The target is a DUF952 domain-containing protein from Euzebya, possibly just one domain of it: MTAGPVIVHVIGRDEWAAVADVLAPASLEVEGFVHCADPDQVAGVIERYYADRDDLLLLQIDVGRVEAPIVREDTTGRGEAFPHVYGPIPRAAVVDVTPA

The starting antibody Fv, with its heavy chain (HC) and light chain (LC) each numbered sequentially: VH: QVQLVESGGGVAQPGRSLRLSCAASGFTFSEEAMHWVRQAPGKGLEWVAGIWSDGSKKYYTDSVKGRFTISRDNSRSTLYLDINSLRAEDTAVYYCARFELLWEFGFEALWGLGTLVTVSS VL: DIQVTQSPSSLSAFVGDRVTITCRASQGIYKYLNWYQQKPGRAPKLLISSATSLQRGVPSRFTASGSGTHFTLTISSLQPEDFATYYCQQVHQFPLGAFGGGTKVDIK

Here is the predicted structure of the unmutated complex.
């Protein structure tokens, strides 16, 4: 059917509003990848890293529309691997946007 | 308050063994990867070993592989370094450290006060 | 293994001087580079993370730049409390972190 596997990127409303053709957060330059989560990981990410924010959106990203490598890795040693996207994500790969 | 306190240093003869301990407080130790870094007198910093939060993965610098064992007891919030077959070049201050790569980049470092290991005949 | 090399290994300077310390990585590490200050008998203090981000409480006379393989730490006007040894640390292959050899900054 139309839906493929999705991964989720957490973003602020103002930052999302500034995205035009591609999603290329600062982490891409600093770390080499875009931080994403599988859908079942999102609640934990919000609780651990974004508990004090009320301006967040969840970007549902269609994996099939992402050309950059997606590597699931645990870079922090906390026992949980996350999907890291090693390149910019086309805006067209974002198939849904919901409040966090 | 958040802190790391090392103990177990001292004077030892070559070929002997020594256990260093690092007591952690003020944070959830079981959620953090931990490290040992050493510094020989008058020399630079040398990363020695690291361990994942659940102890599932352990890493060592080449010069200590096969002689050093990093371990942790999460129920006691304690990090260990077992140093076997001590050599003169192991003489150093040993620091316990928490190095944390933050989500969406960033970095935090917490260091202990250090414990001195002296290897002499 | 990713190695980092620092230069110079030591320098002497007057209070008020501008000093620059360089760190080079053996391969590209994006911005996975930290800078530390260490005074005798103390643990290292993190000054800069992610190549350019100043830590809380660090004076604005400290600045850093770089990405990839070439990084600098600059002190724009050296103060008496800045005489210390400075280390860079790469964390690209976390948890394996390599430190530079250090730069001792002495009073002239």
């Amino acid at each position: 059917m139309t839906a493929g596997p999705v991964i989720v990127h957490v973003i602020g409303r103002d930052e999302w509003a500034a995205v035009a053709d591609v999603l290329a957060p600062a982490s891409l330059e600093v770390e080499g990848f875009v931080h994403c989560a599988d859908p079942d990981q999102v609640a934990g990410v919000i609780e651990r890293y974004y508990a004090d924010r009320d301006d967040l959106l969840l970007l549902q990203i269609d994996v099939g529309r992402v050309e950059a490598p997606i590597v699931r890795e645990d870079t922090t040693g906390r026992g949980e691997a996350f999907p890291h996207v090693y390149g910019p994500i086309p805006r067209a790969a974002v198939v849904d946007v919901t409040p966090a | 308050q958040v802190q790391l306190v090392e103990s177990g240093g001292g004077v030892a003869q070559p070929g002997r063994s020594l256990r260093l301990s690092c007591a952690a407080s003020g944070f959830t130790f079981s959620e953090e990867a931990m490290h040992w870094v050493r510094q020989a007198p008058g020399k630079g910093l040398e990363w020695v070993a690291g361990i994942w939060s659940d102890g599932s993965k352990k890493y060592y610098t080449d010069s200590v592989k096969g002689r050093f064992t990093i371990s942790r007891d999460n129920s006691r919030s304690t990090l260990y370094l077992d140093i076997n077959s001590l050599r003169a070049e192991d003489t150093a201050v040993y620091y316990c450290a928490r190095f944390e790569l933050l989500w969406e980049f960033g970095f935090e470092a917490l260091w202990g006060l250090g414990t001195l290991v002296t290897v002499s005949s | 293994d990713i190695q980092v090399t620092q230069s110079p290994s030591s320098l002497s300077a007057f209070v008020g001087d501008r000093v620059t310390i360089t760190c080079r990585a053996s391969q590209g590490i994006y911005k996975y580079l930290n800078w530390y200050q260490q005074k005798p008998g103390r643990a290292p203090k993190l000054l800069i993370s992610s190549a350019t981000s100043l830590q809380r409480g660090v004076p604005s006379r400290f600045t850093a730049s770089g990405s990839g393989t070439h990084f600098t730490l600059t002190i724009s006007s050296l103060q008496p409390e800045d005489f210390a040894t400075y280390y860079c640390q790469q964390v690209h292959q976390f948890p394996l972190g390599a430190f530079g050899g250090g730069t001792k900054v002495d009073i002239k």

All structures and binding outcomes here come from a model, and none from an experiment.

What happens with HC S53V and HC E104M, where the serine hydrogen-bonds to target Gly77 and rests on Arg78, and the glutamate lies against target His35? Predicted binding is greatly reduced. The model cannot place this variant reliably, so its contacts are unknown. Both substitutions put greasy side chains in place of polar ones, which may be a poor fit here.

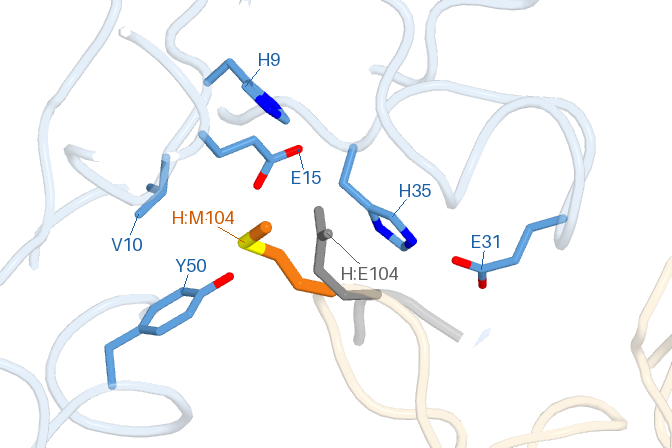
HC E104M near target Glu31, His35 and Tyr50, with the old side chain gray, the new one orange and target residues blue. In every panel, a dashed line is a polar contact in that particular model; the text counts only contacts that most of the models share.

How do HC W52Q and HC W103Y fare, given that Trp52 touches target Gly77, while Trp103 sits among target His35, Val45, Tyr49, Tyr50 and Phe82 and hydrogen-bonds to Tyr50? The variant is less likely to bind, by the model. Its placement is uncertain, but both replacements offer less nonpolar surface than tryptophan, a plausible cost.

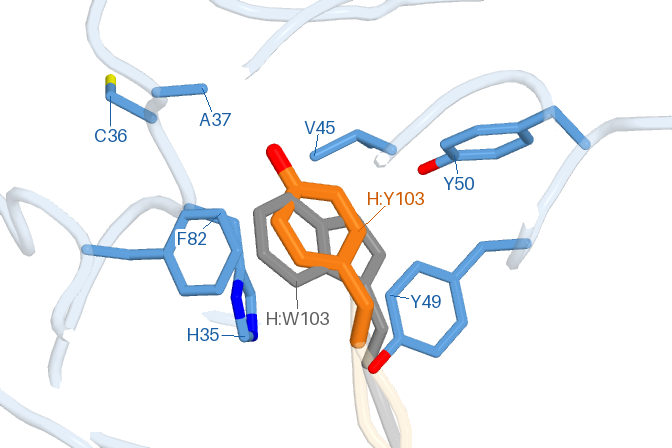
HC W103Y among target His35, Val45, Tyr49, Tyr50 and Phe82.

What if HC W103Y comes instead with HC L101S, at a leucine that grazes target Thr75 and Thr76? The pair is predicted to destabilize the complex severely, and no dependable pose emerges. Suspicion falls on the shared tyrosine, which may underfill the largely aromatic pocket, although it is never tested alone.

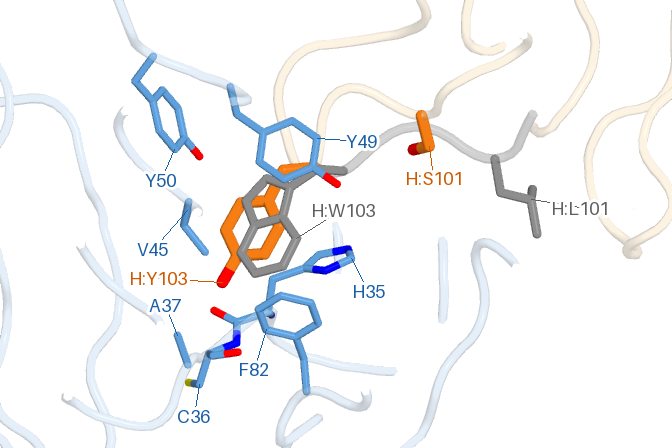
HC W103Y and HC L101S, with target His35, Tyr49, Tyr50 and Phe82.

What comes of LC Y32T and LC F94Y, where the tyrosine leans on target Glu31 and hydrogen-bonds to its backbone, and the phenylalanine meets target Thr76? Predicted binding is greatly improved, and this variant replaces the start as the running best. LC Thr32 still touches Glu31 without the hydrogen bond, LC Tyr94 stays on Thr76, and HC Ala33 reaches target Gly77. A smaller residue at LC 32 may let the loops settle better, but the contacts hardly explain so large a gain.

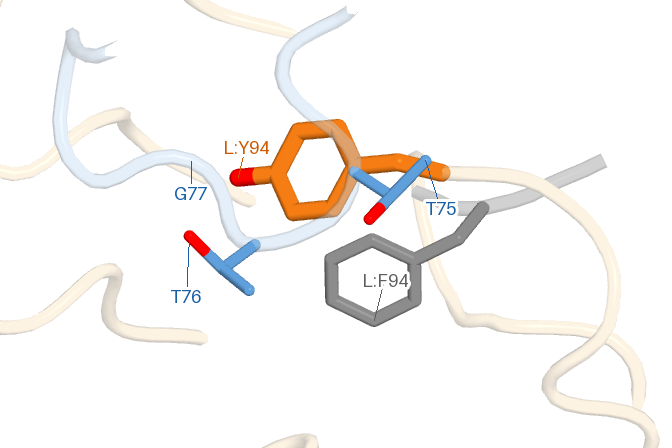
LC F94Y beside target Thr75, Thr76 and Gly77.

What about LC I29L and LC T32V, at an isoleucine that brushes target Val30 and the threonine now against target Glu31? By the model, this variant is far less likely to bind. LC Val32 touches both target residues, while LC Leu29 makes no lasting contact. Valine matches threonine in shape, so the lost hydroxyl may matter, or the leucine may disturb the loop.

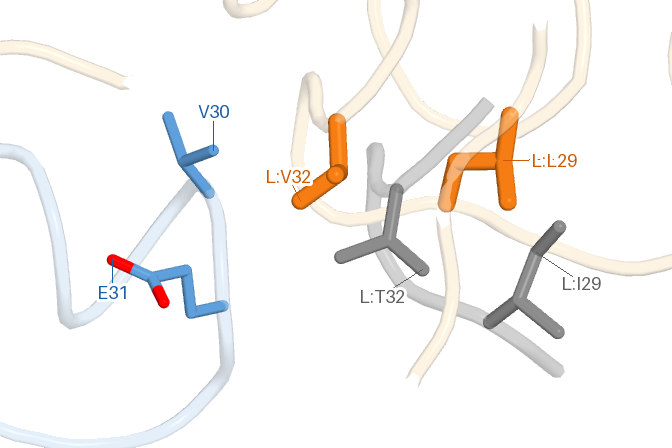
LC T32V and LC I29L next to target Val30 and Glu31.

What follows from HC S53W and LC K31V, when the serine hydrogen-bonds to the backbone of target Gly77 and Arg78, and the lysine forms a salt bridge with target Glu29 and a backbone bond with Val30? Predicted binding is sharply reduced. The binder shifts, neither new residue holds the target, and LC Tyr30 and Thr32 lose their contacts too. Tryptophan is probably too bulky for the serine's place, and valine cannot pair with an acid.

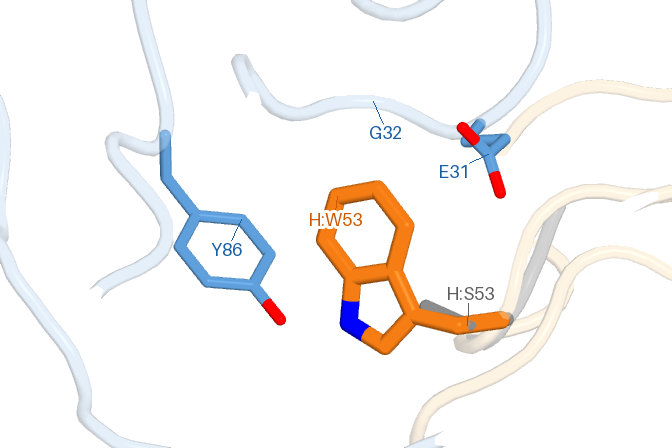
HC S53W, with the old binder laid onto the new pose and target Glu31, Gly32 and Tyr86 drawn.

How does the model judge HC L101D, at the leucine skimming target Tyr49, Thr75, Thr76 and Arg78, together with HC W103I in the aromatic pocket? They are predicted to destabilize the complex. HC Ile103 reaches only target His35 and Tyr49, and HC Asp101 lies close to target Glu31. An underfilled pocket and repulsion between acids are both likely costs.

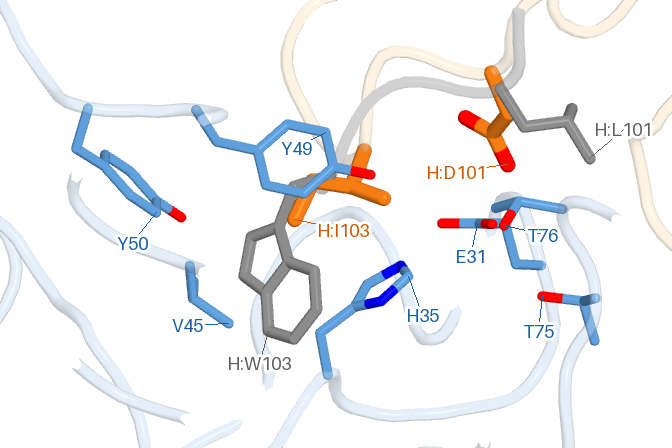
HC W103I and HC L101D, with target Glu31, His35, Tyr49 and Tyr50.

What do HC L101T, at that same leucine, and LC S50Y, at a serine just within reach of target Val30, bring? Predicted binding is improved, and both join the running best. HC Thr101 makes a backbone hydrogen bond to target Arg78, and LC Tyr50 lies against Val30. HC Leu102 meets target Tyr49, and HC Glu104 replaces HC Trp103 in bonding to target Tyr50. Firmer contact at these loosely touching positions may outweigh the bonds lost.

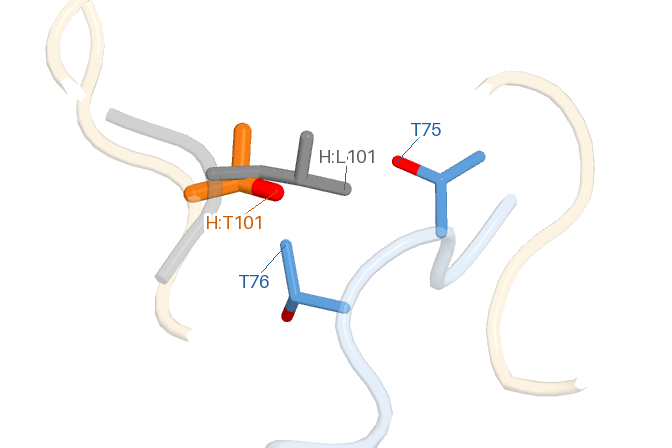
HC L101T beside target Thr75 and Thr76.

Where do HC S53E and LC Y50K lead, replacing the serine bonded to target Gly77 and Arg78 and the tyrosine on target Val30? The variant is much less likely to bind, by the model. HC Glu53 forms a salt bridge with Arg78, and LC Lys50 one with target Glu31. These exposed charge pairs apparently do not repay the loss of serine's side-chain hydrogen bonds and the aromatic ring.

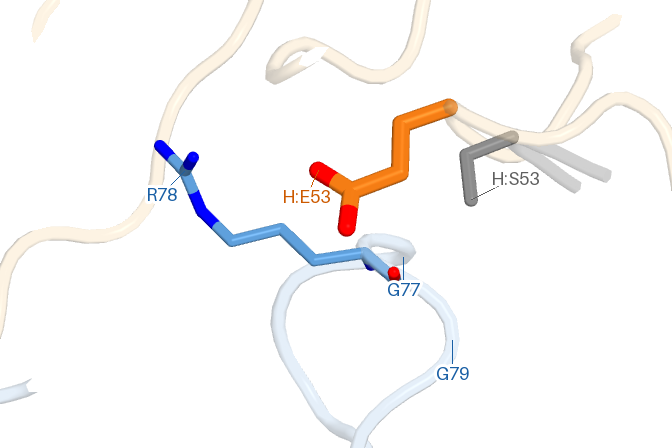
HC S53E near target Gly77, Arg78 and Gly79.

What is the effect of HC L102Y and LC Y30S, where the leucine contacts target Tyr49 and the tyrosine covers target Glu31 and Gly32? A large destabilization of the complex is predicted. HC Tyr102 only skims Tyr49, and LC Ser30 keeps Glu31 but loses Gly32. Glycine leaves the backbone open to a flat ring, a fit that serine probably cannot reproduce.

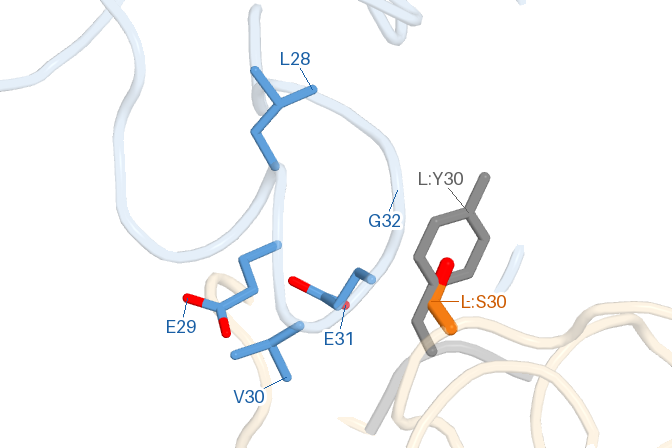
LC Y30S along target Leu28 to Gly32.

What if HC F105I alters the ring lying on target Ala26, Ser27, Val30 and Glu31, while LC T32P alters the threonine on Glu31? Predicted binding is heavily reduced. HC Ile105 trades its packing on Glu31 for a backbone hydrogen bond, LC Pro32 scarcely reaches the target, and LC Lys31 no longer rests on target Glu29. The smaller side chain and the rigid proline may both loosen the hold on this helix.

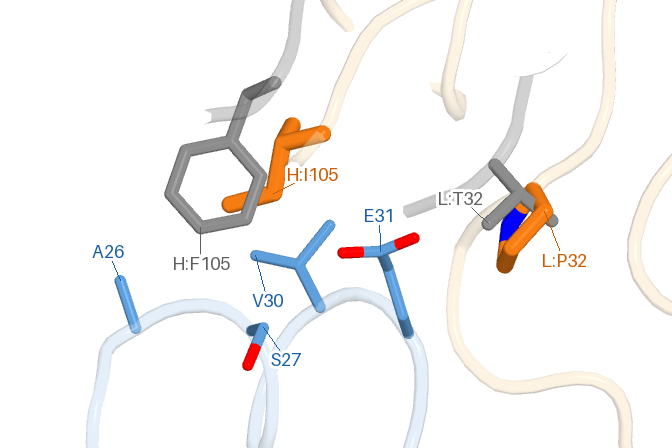
HC F105I and LC T32P by target Ala26, Ser27, Val30 and Glu31.

How do LC Y94F and LC P95F compare, at a tyrosine on target Thr76 and a proline with no lasting contact? They are predicted to stabilize the complex and enter the running best. LC Phe94 keeps Thr76, and LC Phe95 adds packing on Thr76 and Gly77, the likeliest source of the gain. HC Glu31 also moves its salt bridge from target Arg48 to Arg78.

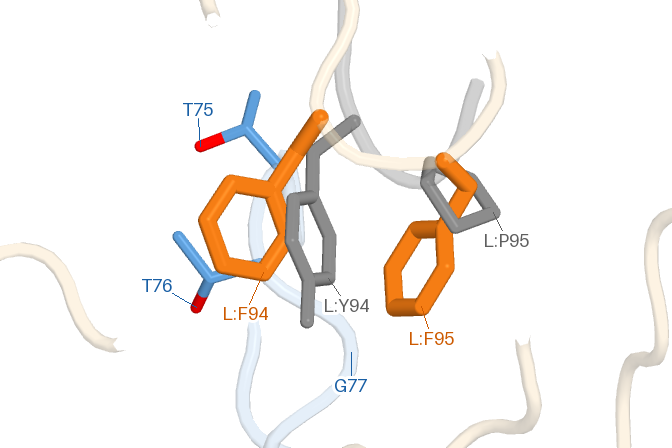
LC Y94F and LC P95F beside target Thr75, Thr76 and Gly77.

What do LC H92K and LC G97T do, when neither old residue steadily touches the target? This variant is more likely to bind, by the model, and becomes the running best. The new residues stay clear of the target too, so contacts offer no explanation, though replacing glycine might stiffen the loop.

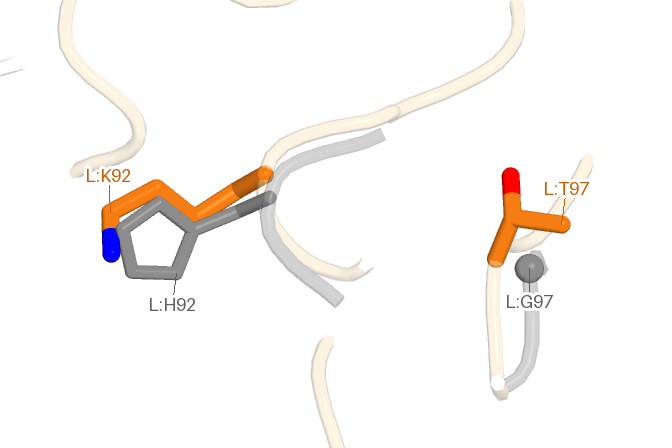
LC H92K and LC G97T, with no target residue near enough to draw.

What results from HC S53D, at the serine bonded to target Gly77 and Arg78, with HC E100N, at a glutamate paired with target Arg48? Predicted binding is much reduced. HC Asp53 retains the backbone bond to Gly77 but not serine's side-chain bonds, and neutral HC Asn100 forfeits the salt bridge. HC Glu31 also loses its bridge to Arg78, so a weaker hold on the arginines may contribute.

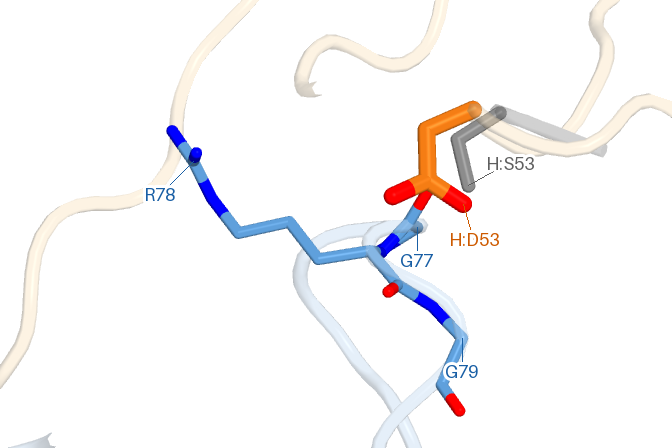
HC S53D near target Gly77, Arg78 and Gly79.

And LC I29H with LC F95Y, at the isoleucine grazing target Val30 and the ring on target Thr76 and Gly77? The model predicts that they strongly destabilize the complex. Neither new residue keeps a steady contact, and HC Thr101 leaves Thr76. The added hydroxyl may not fit, or histidine may unsettle a loop that isoleucine supports.

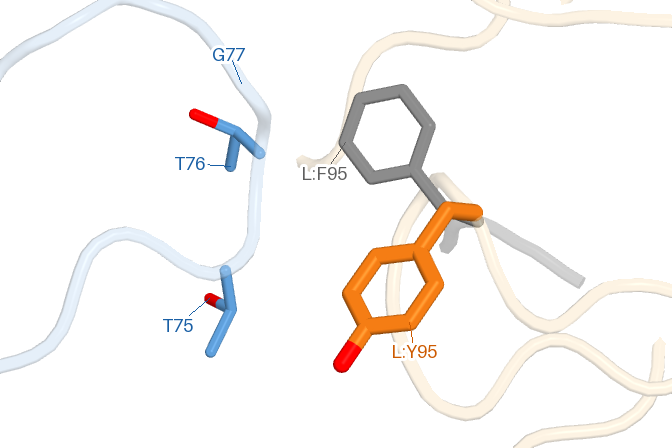
LC F95Y by target Thr75, Thr76 and Gly77.

What happens when that isoleucine and the threonine on target Glu31 undergo LC I29G and LC T32S? By the model, binding becomes far less likely. LC Gly29 loses touch with the target, and LC Ser32 merely brushes target Val30. Threonine's methyl may be needed along with its hydroxyl, and every replacement of LC Ile29 has accompanied a large drop, suggesting that it shapes the loop.

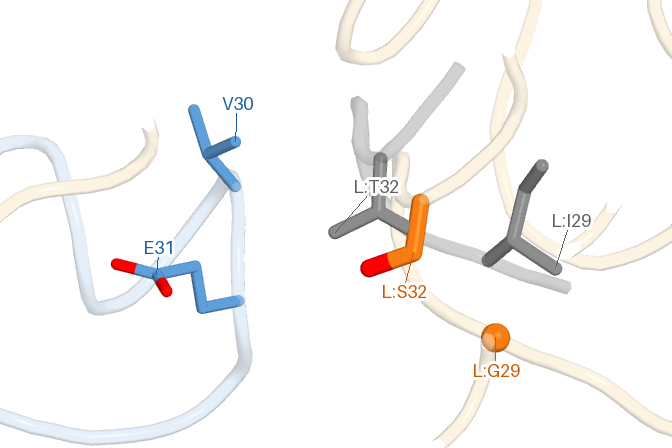
LC T32S and LC I29G next to target Val30 and Glu31.

How do HC L102F and LC Y30A turn out, with the leucine on target Tyr49 and the tyrosine now spanning target Glu29, Glu31 and Gly32? Predicted binding is reduced by a wide margin. HC Phe102 keeps Tyr49, whereas LC Ala30 only grazes target Glu29 and Val30. As with serine there, the missing ring seems the likelier cause, although both variants also enlarge HC 102.

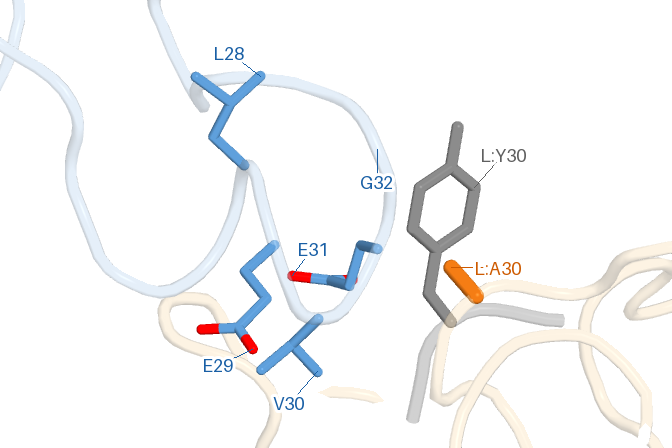
LC Y30A along target Leu28 to Gly32.

What of HC E100D and HC T101Y, where the glutamate pairs with target Arg48 and the threonine rests on target Thr76? They are predicted to destabilize the complex greatly. HC Asp100 loses the salt bridge, probably because it is shorter, and HC Tyr101 makes only glancing contact with target Thr75 and Thr76 despite its size.

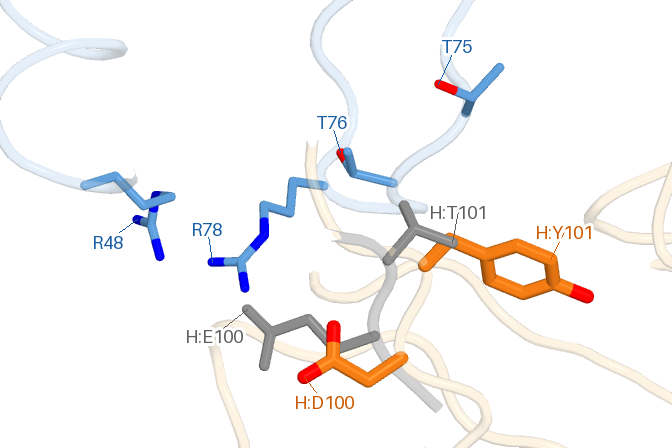
HC E100D and HC T101Y, with target Arg48, Thr75, Thr76 and Arg78.

The best design overall carries HC L101T and LC Y32T, S50Y, H92K, P95F and G97T. Its modelled interface is confident, and its predicted binding is greatly improved over the start: VH: QVQLVESGGGVAQPGRSLRLSCAASGFTFSEEAMHWVRQAPGKGLEWVAGIWSDGSKKYYTDSVKGRFTISRDNSRSTLYLDINSLRAEDTAVYYCARFETLWEFGFEALWGLGTLVTVSS VL: DIQVTQSPSSLSAFVGDRVTITCRASQGIYKTLNWYQQKPGRAPKLLISYATSLQRGVPSRFTASGSGTHFTLTISSLQPEDFATYYCQQVKQFFLTAFGGGTKVDIK

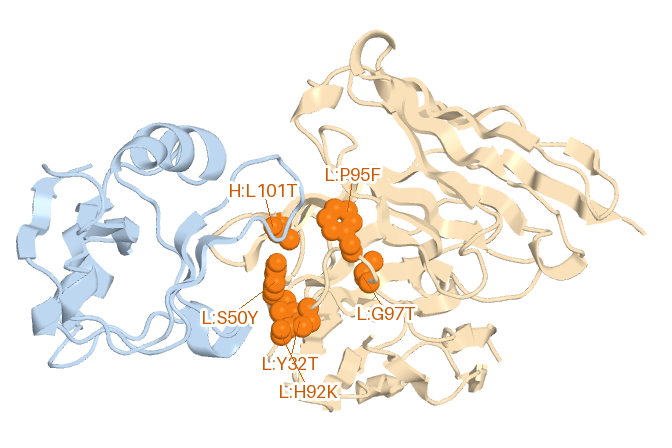
The final complex, with the target pale blue, the binder pale orange and side chains that differ from the start as orange spheres.

So what does this target want from a binder? Substitutions came in pairs, so individual preferences remain inferences. The predictions favor tryptophan at HC 103 in the pocket of target His35, Val45, Tyr49, Tyr50 and Phe82, with leucine at HC 102 alongside. On target Ala26 to Gly32, they favor aromatic rings at HC 105, LC 30 and LC 50, lysine at LC 31 for target Glu29, and threonine at LC 32.

The target's Asp74 to Arg78 loop appears to suit a small hydrogen-bonding serine at HC 53, tryptophan at HC 52, threonine at HC 101 and phenylalanines at LC 94 and 95. Glutamates at HC 31, 32 and 100 meet target Arg48 and Arg78. The predictions argue against shrinking the aromatic anchors, replacing HC Ser53 or LC Ile29, putting an acid near target Glu31, and giving up close packing or hydrogen bonds for a new salt bridge.